A tryptophan on a β-strand was the most distinctive residue of the site, a large aromatic ring set among small polar, aliphatic and charged side chains. It belonged to the target, a bacterial single-stranded DNA-binding protein.

Target sequence: MAFSLNKIMLIGNLGQDAETRFTTNNVSVTNFSVATTHSYKGKDGNWVNETTWHNCVSFNLSDYFKDALKKGKKFYVEGRLTKRDYTDKEGIKRYSTDVFVEKLIPLESSGGADSNYSQENSDSASNPVADDDDLPF

The starting design was a 64-residue minibinder that met the target with two helices: DSSESREEFLRRLDDLFEPYYETFGELQDALDDGDEDGYRAARRAYMDALVEMVDLMLDELQSQ

A model of the two together, with the target as the first chain:
Amino acid sequence: MAFSLNKIMLIGNLGQDAETRFTTNNVSVTNFSVATTHSYKGKDGNWVNETTWHNCVSFNLSDYFKDALKKGKKFYVEGRLTKRDYTDKEGIKRYSTDVFVEKLIPLESSGGADSNYSQENSDSASNPVADDDDLPF
Amino acid sequence: DSSESREEFLRRLDDLFEPYYETFGELQDALDDGDEDGYRAARRAYMDALVEMVDLMLDELQSQ
């Protein structure tokens, strides 16, 4: 069987506070958006800054992270990239590009270097993270 | 009958595709435009669809 890797890694800032909902099966679902900026020198020699928004979804995120995911905060985000499309009954093509989060690390400005803010896999490894195979998208 | 249950499951799931994908587009547009009110409204609808999809999938897995 062929080996594959699907992994996306991001460092960026939250655009808004994360929102958390609970399913009737008591699985929590947390959504937030992360901005990353790519800078390069354009054809005219001027620097160009391009901002990309990444939609992130996490399942059964610990309360620590639910409270930490606030507007403007910087995070390292690691997960799986899912790209899907759907054509509706009117023939309009719709898209989604989602990062299903597997790991989060809060990144603060200097001064808190010995912080244990990193929530490694042990807390977010509660196995409610549905693989893409369990989701319609 | 299990065939009726599966057909109902697939029908309910299909009904959620359109709102899920439409609201994802609205969410991204609002972010690109800096429209905070639009982002919050789109996210609410997106999360409604997403949460219902997750519930539907989990319920189906538990019934198998």

Helix 1 ran from the target's Tyr86 past Asp98 to that tryptophan, Trp53, while helix 2 followed the target from Gln16 across Asn31 and Val29 to the loop around Asn25. All structures and outcomes here were computed, with no measured affinity behind them. Each round mutated the incumbent, the best design up to that point, and mutations were carried forward only when the variant replaced it.

## Round 1: positions 24 and 51

Phe24Arg + Val51Leu was predicted to boost binding greatly, and the variant became the incumbent. In helix 1, Phe24 had rested against the target's Asn55 and the strand from Tyr95 to Asp98. Arginine kept much of that packing and added a salt bridge to Asp98 and a hydrogen bond to the Thr97 backbone, apparently a better match for this polar, acidic patch. In helix 2, Leu51 touched the same target residues as valine had: Arg21, Thr23 and Val29. Elsewhere, the binder's Leu13, Tyr20 and Tyr21 gained contact with the target's C-terminal tail. Neither mutation was tested alone.

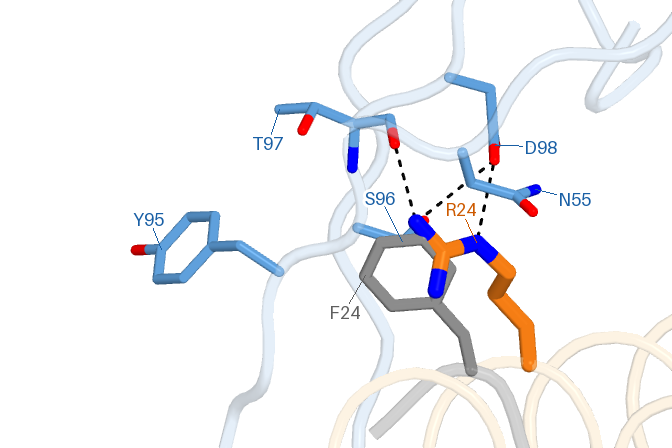
Phe24Arg, with the old side chain in gray, the new one in orange, and target residues Asn55 and Tyr95 to Asp98 in blue. The close-ups each come from a single predicted structure, whose polar contacts are dashed; the description keeps to bonds found in a majority of the models.

## Round 2: position 55

Asp55Asn was predicted to be neutral, so the incumbent stood. Like the aspartate, the new helix 2 amide packed against the target's Thr23 and hydrogen bonded to the side chain and backbone of Thr24, although it no longer packed against the latter. This loop seemed to need a polar partner more than a negative charge.

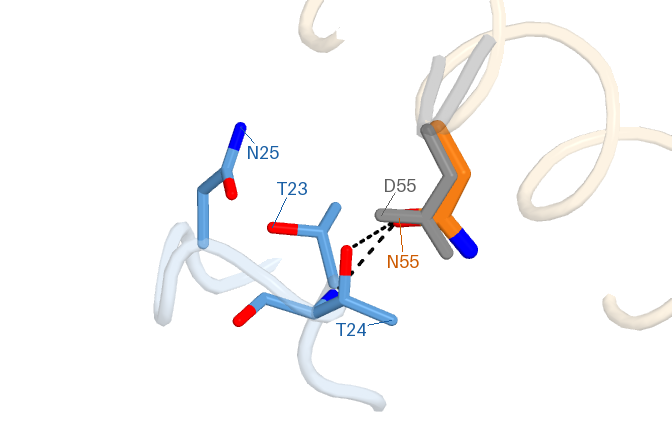
Asp55Asn beside target residues Thr23, Thr24 and Asn25.

## Round 3: position 31

Predicted affinity fell sharply with Leu31Ile. Late in helix 1, leucine had lain against the target's Ser33 and Trp53, with its backbone hydrogen bonded to the tryptophan. Isoleucine retained only the Trp53 packing, and the binder's Tyr39 lost its hydrogen bond to Ser33. Because the two side chains are isomers, shape probably mattered more here than hydrophobicity.

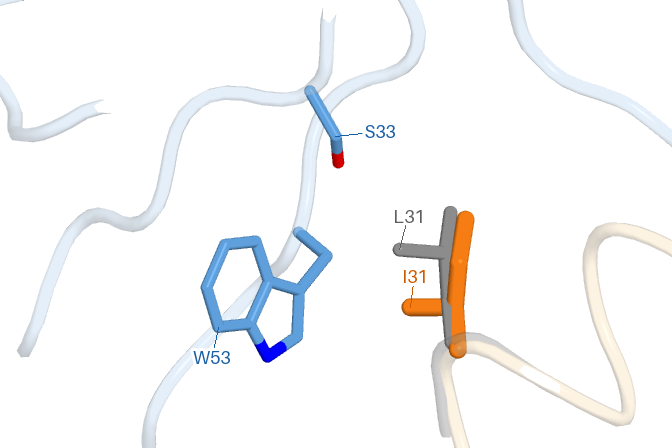
Leu31Ile with the target's Ser33 and Trp53.

## Round 4: positions 31 and 40

Leu31Trp + Arg40Gln ranked far worse than the incumbent. The new ring still met the target's Trp53, but the Ser33 contact and the backbone hydrogen bond again disappeared. In helix 2, Gln40 only grazed the target's Gln16, to which arginine had hydrogen bonded. Either mutation could have contributed.

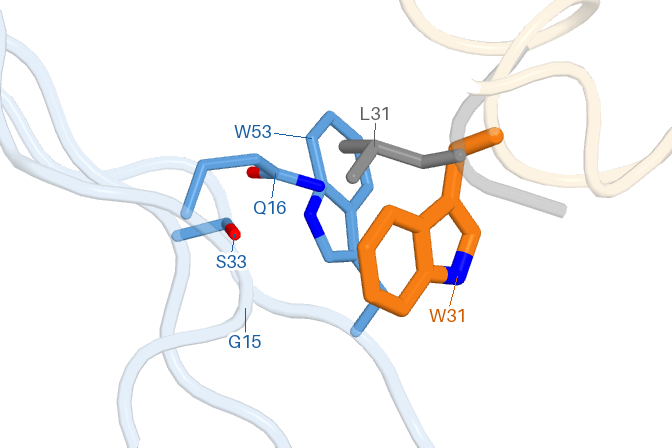
Leu31Trp among target residues Gln16, Ser33 and Trp53.

## Round 5: positions 31 and 44

With Leu31Ala + Arg44Trp, the design was less likely to bind, by the model. Alanine kept only the packing against the target's Trp53, as the other replacements for leucine had. In helix 2, Trp44 gained packing and a backbone hydrogen bond with the target's Arg21, which the old arginine had scarcely reached. This may have softened the loss, although the two effects were not separated.

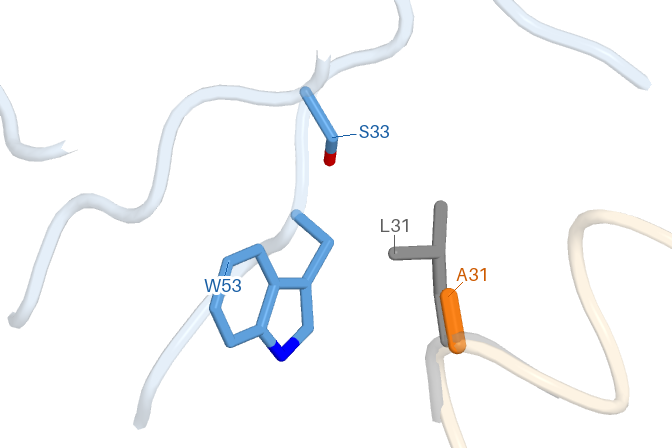
Leu31Ala next to Ser33 and Trp53 of the target.

## Round 6: positions 24 and 43

Arg24Asn + Arg43Gln was predicted to be strongly deleterious. Both amides still formed hydrogen bonds, Asn24 with the target's Ser96, Thr97 and Asp98, and Gln43, in helix 2, with its Asn31. The salt bridges from Arg24 to the target's Asp98 and from Arg43 to its Glu19 were gone, however, suggesting that neutral donors could not replace positive charge at one or both sites.

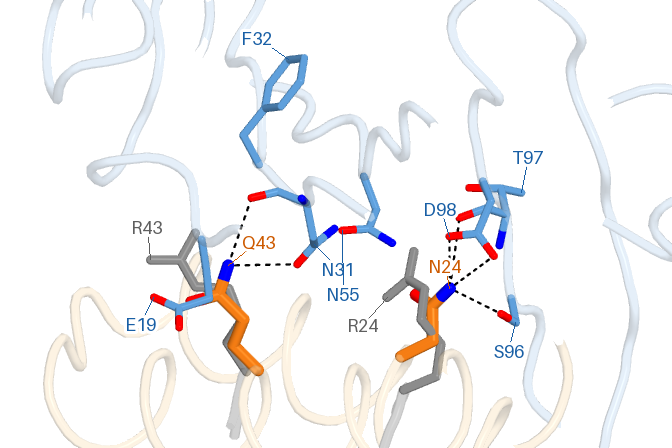
Arg24Asn + Arg43Gln with target residues including Glu19, Asn31, Ser96 and Asp98.

## Round 7: positions 27 and 59

Leu27Lys + Asp59Leu was predicted to diminish binding greatly. In helix 1, lysine hydrogen bonded to the target's Asn55, which leucine had only brushed, but the binder's Leu31 and Tyr39 both lost hold of the target's Ser33. Near the end of helix 2, Leu59 gave up the aspartate's hydrogen bond to the target's Asn25. The lysine may have disturbed its neighbors, though it was not tested alone.

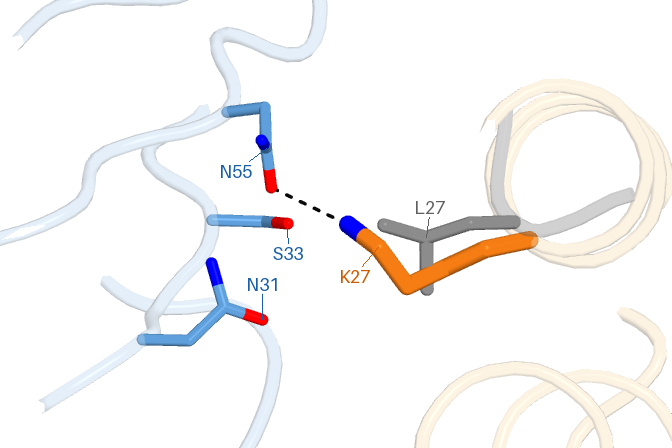
Leu27Lys near the target's Asn31, Ser33 and Asn55.

## Round 8: position 59

Asp59Thr left predicted affinity essentially unchanged and was not retained. Threonine hardly reached the target's Asn25, so the aspartate's hydrogen bond appeared dispensable. Losing that bond was therefore unlikely to explain the previous round by itself.

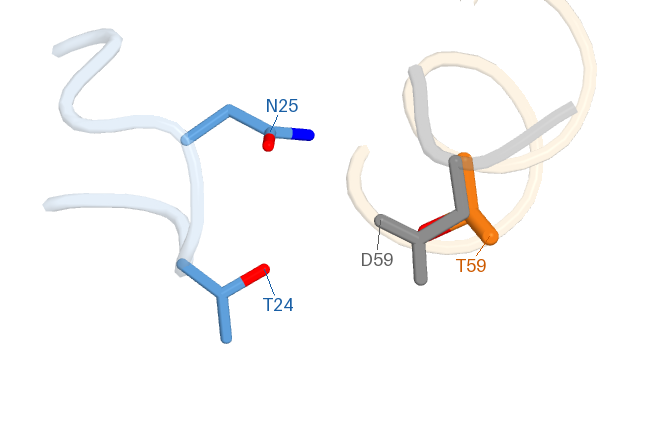
Asp59Thr alongside target residues Thr24 and Asn25.

## Round 9: positions 13 and 29

The helix 1 pair Leu13Ala + Asp29Glu ranked worse. Alanine lost leucine's contact with Leu135 in the target's tail, and packing by other binder residues against the tail's Pro136 and Phe137 also receded. Glutamate, despite its identical charge, did not maintain the aspartate's salt bridge to the target's Arg94. Side-chain length may have mattered at either position.

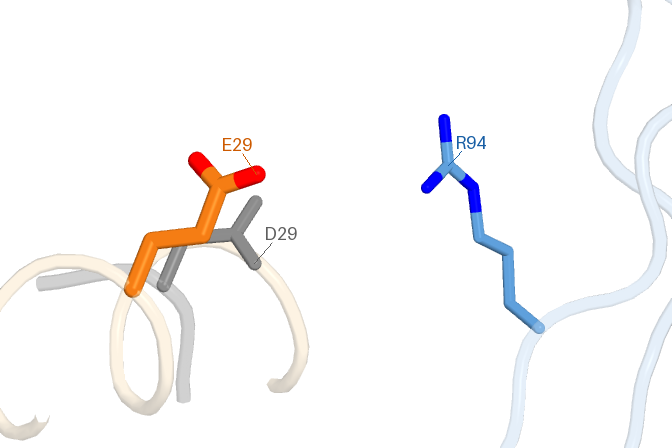
Asp29Glu and the target's Arg94.

## Round 10: positions 25 and 29

Predicted affinity fell with Gly25Trp + Asp29Trp. In helix 1, Trp25 lay against the target's Arg94, which glycine had hardly touched, while Trp29 forfeited the salt bridge to that arginine and found no lasting partner. Some tail contacts were lost as well. The added aromatic surface seemingly did not repay these losses.

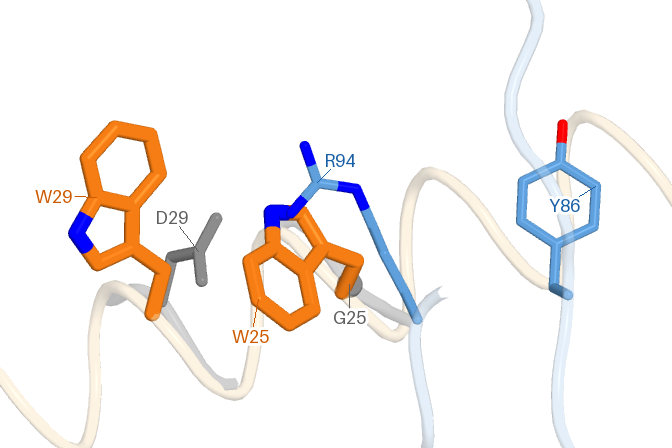
Gly25Trp + Asp29Trp with target residues Tyr86 and Arg94.

## Round 11: positions 25 and 46

Gly25Arg + Tyr46Phe was predicted to be deleterious. Arg25 placed a positive charge close to the target's Arg94, a likely source of repulsion. In helix 2, Phe46 still packed against the target's Asn31 and now reached Val57, but it lacked the hydroxyl with which tyrosine had bonded to the target's Asn55. The cost could not be divided between them.

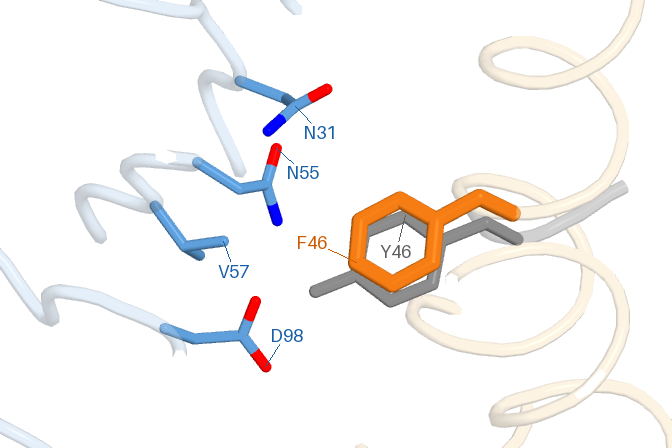
Tyr46Phe among the target's Asn31, Asn55, Val57 and Asp98.

## Round 12: positions 17 and 21

Phe17Gln + Tyr21Trp ranked about level with the incumbent, which stayed in place. In helix 1, Gln17 lost phenylalanine's contact with the target's Asp134. Trp21 preserved packing against the target's Arg84 and Tyr86, but not the Pro136 contact or the backbone hydrogen bond to Tyr86. New salt bridges from the binder's Arg6 to the tail's Asp132 and Asp134 may have compensated.

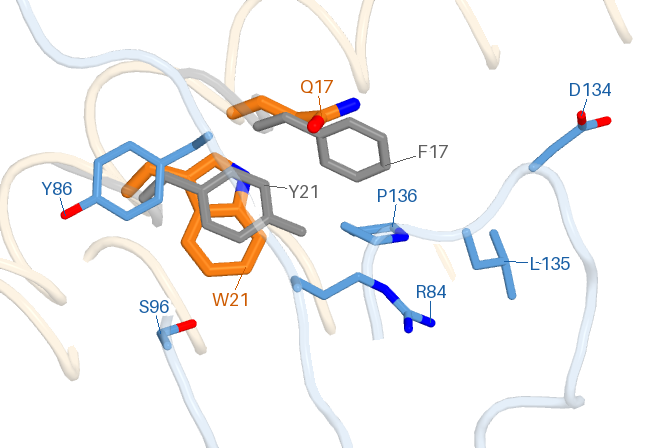
Phe17Gln + Tyr21Trp with target residues including Arg84, Tyr86, Asp134 and Pro136.

## Round 13: position 46

Tyr46Lys made the design far less likely to bind, by the model. Tyrosine had packed against the target's Asn31 and hydrogen bonded to its Asn55. The variant could not be placed reliably on the target, so no new contacts could explain the result. A flexible, charged chain was plausibly a poor substitute for the ring.

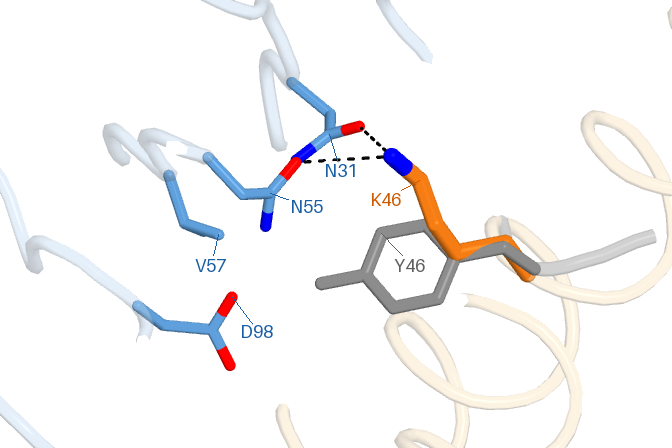
Tyr46Lys with target residues Asn31, Asn55, Val57 and Asp98.

## Round 14: position 13

Leu13Val was predicted to diminish binding. The shorter side chain no longer held the target's Leu135, and the binder's Tyr21, Met53 and Met57 also lost contacts with the tail. As with alanine earlier, the residue seemed to lack the reach needed to keep this segment against the binder.

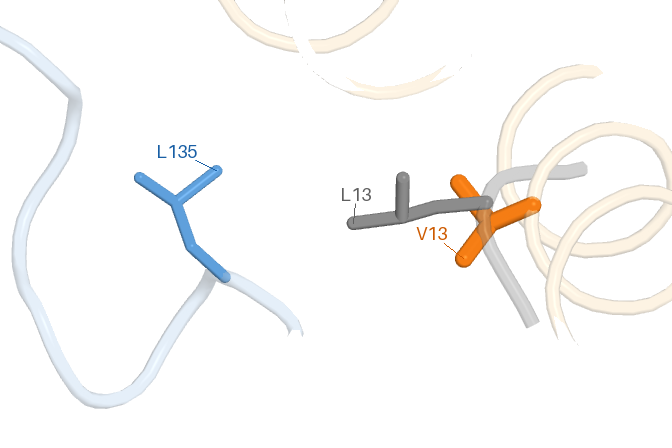
Leu13Val and Leu135 of the target.

## Round 15: position 36

Glu36Asp made no appreciable difference to predicted affinity and was not carried forward. At the start of helix 2, a salt bridge to the target's Lys71 gave way to a hydrogen bond with its Gln16, apparently an even exchange of polar partners.

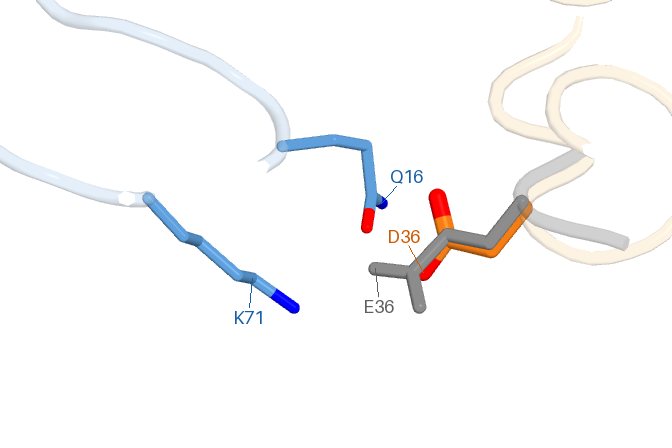
Glu36Asp with the target's Gln16 and Lys71.

## Round 16: position 57

Predicted affinity rose with Met57Arg, and this variant became the incumbent. In helix 2, methionine had packed against Val129 and Leu135 of the target's tail. Arginine retained those contacts and added packing and a salt bridge with the tail's Asp132. Its aliphatic stem and charged tip probably suited a segment that mixed hydrophobic and acidic residues. In helix 1, Arg6 also gained salt bridges to the target's Asp132 and Asp134, and Leu10 met Asp134, although Tyr21 parted from the target's Pro136.

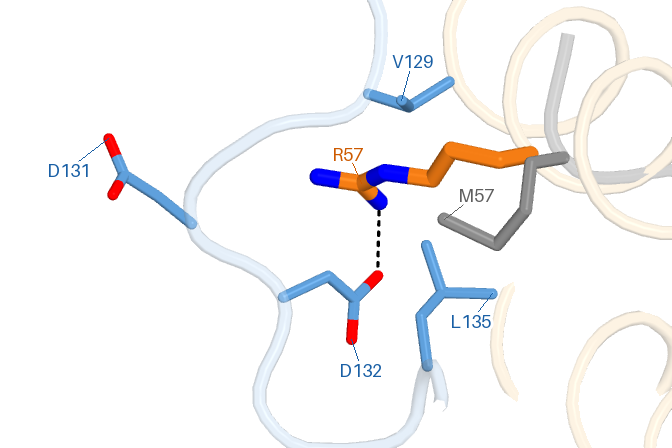
Met57Arg beside target residues Val129, Asp131, Asp132 and Leu135.

## Round 17: positions 17 and 46

Phe17Glu + Tyr46Phe ranked far worse than the new incumbent. Phe17 had only skimmed the target's Asp134 and Pro136, and glutamate made no stable contact, perhaps because the acidic tail repelled it. Phe46 again exchanged the hydrogen bond to the target's Asn55 for packing against Val57. Both variants containing Phe46 thus lost ground, which hinted at a role for the hydroxyl without isolating it.

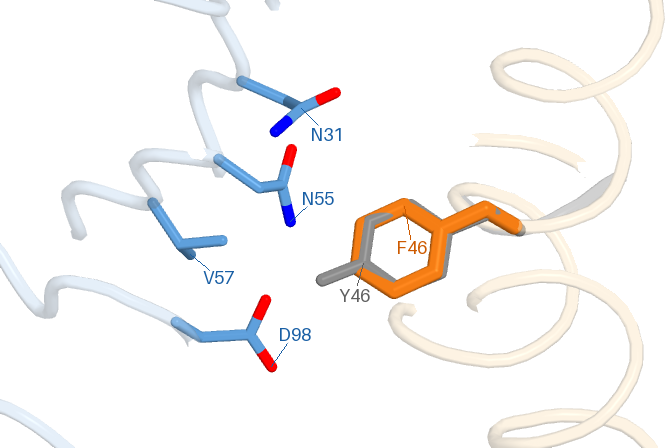
Tyr46Phe near Asn31, Asn55, Val57 and Asp98 of the target.

## Round 18: positions 24 and 43

Arg24Glu + Arg43Gln brought a steep fall in predicted affinity. Glu24 kept only its packing against the target's Ser96, losing the Asn55 contact, the Thr97 backbone bond and the salt bridge to Asp98, whose charge it now shared. Gln43 again lacked the salt bridge to the target's Glu19 and the bond to its Asp17 backbone. The result was consistent with a preference for basic residues opposite these acids.

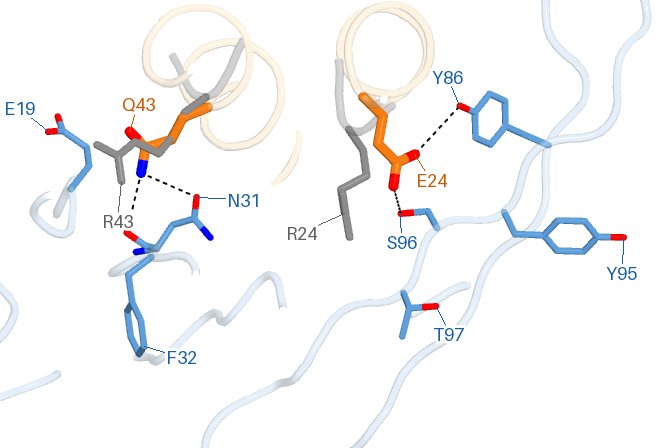
Arg24Glu + Arg43Gln with target residues including Glu19, Asn31, Ser96 and Thr97.

## Round 19: positions 22 and 24

The combination Glu22Asp + Arg24Ser was predicted to be highly deleterious. In helix 1, Asp22 lost glutamate's contact with the target's Lys89, and Ser24 offered only a hydrogen bond to its Ser96. The binder's Tyr20 and Tyr46 took up hydrogen bonds to the target's Asp98, while Arg6 lost its salt bridges to the tail. Because the binder's Arg43 was intact this time, the case for Arg24 grew stronger, although Glu22Asp may have contributed.

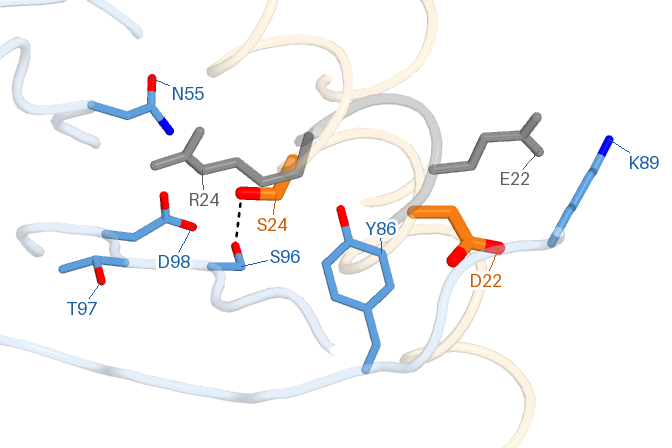
Glu22Asp + Arg24Ser with target residues including Tyr86, Lys89, Ser96 and Asp98.

## The resulting design

The best design overall was that of round 16, which carried Phe24Arg + Val51Leu + Met57Arg and ranked far better than the start, with a confidently predicted interface.

Final sequence: DSSESREEFLRRLDDLFEPYYETRGELQDALDDGDEDGYRAARRAYMDALLEMVDLRLDELQSQ

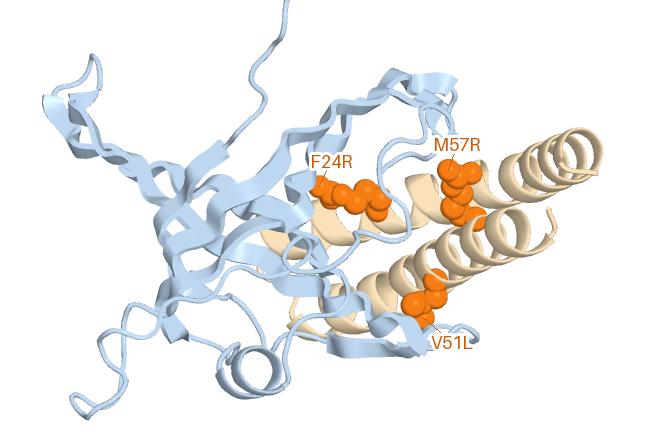
The final complex, with the target in pale blue, the binder in pale orange, and the side chains of Phe24Arg + Val51Leu + Met57Arg as orange spheres.

The predictions favored a binder that met the target's acids with arginines: Arg24 opposite Asp98, Arg43 opposite Glu19 and Arg57 opposite Asp132. Only the last was isolated by a single mutation, but every variant that replaced Arg24 ranked far worse. They also favored specific shapes, namely leucine at binder position 31 against the target's Ser33 and Trp53, leucine at 13 against its Leu135, and tyrosine at 46 against its Asn31 and Asn55.

Along helix 2, Met47, Leu50, Leu51 and Val54 supplied modelled hydrophobic packing around the target's Thr23 and Val29, though their individual worth was untested. Binder positions 36, 55 and 59 each tolerated a different polar residue.

The changes to avoid, by the model, were β-branched replacements for the leucines at 13 and 31, lysine at 46, and removal of the arginines at 24 and 43. Less certainly, since the evidence came from paired mutations, the predictions disfavored replacing the binder's Asp29, placing lysine at 27, and setting like charges beside the target's Arg94 or its acidic tail.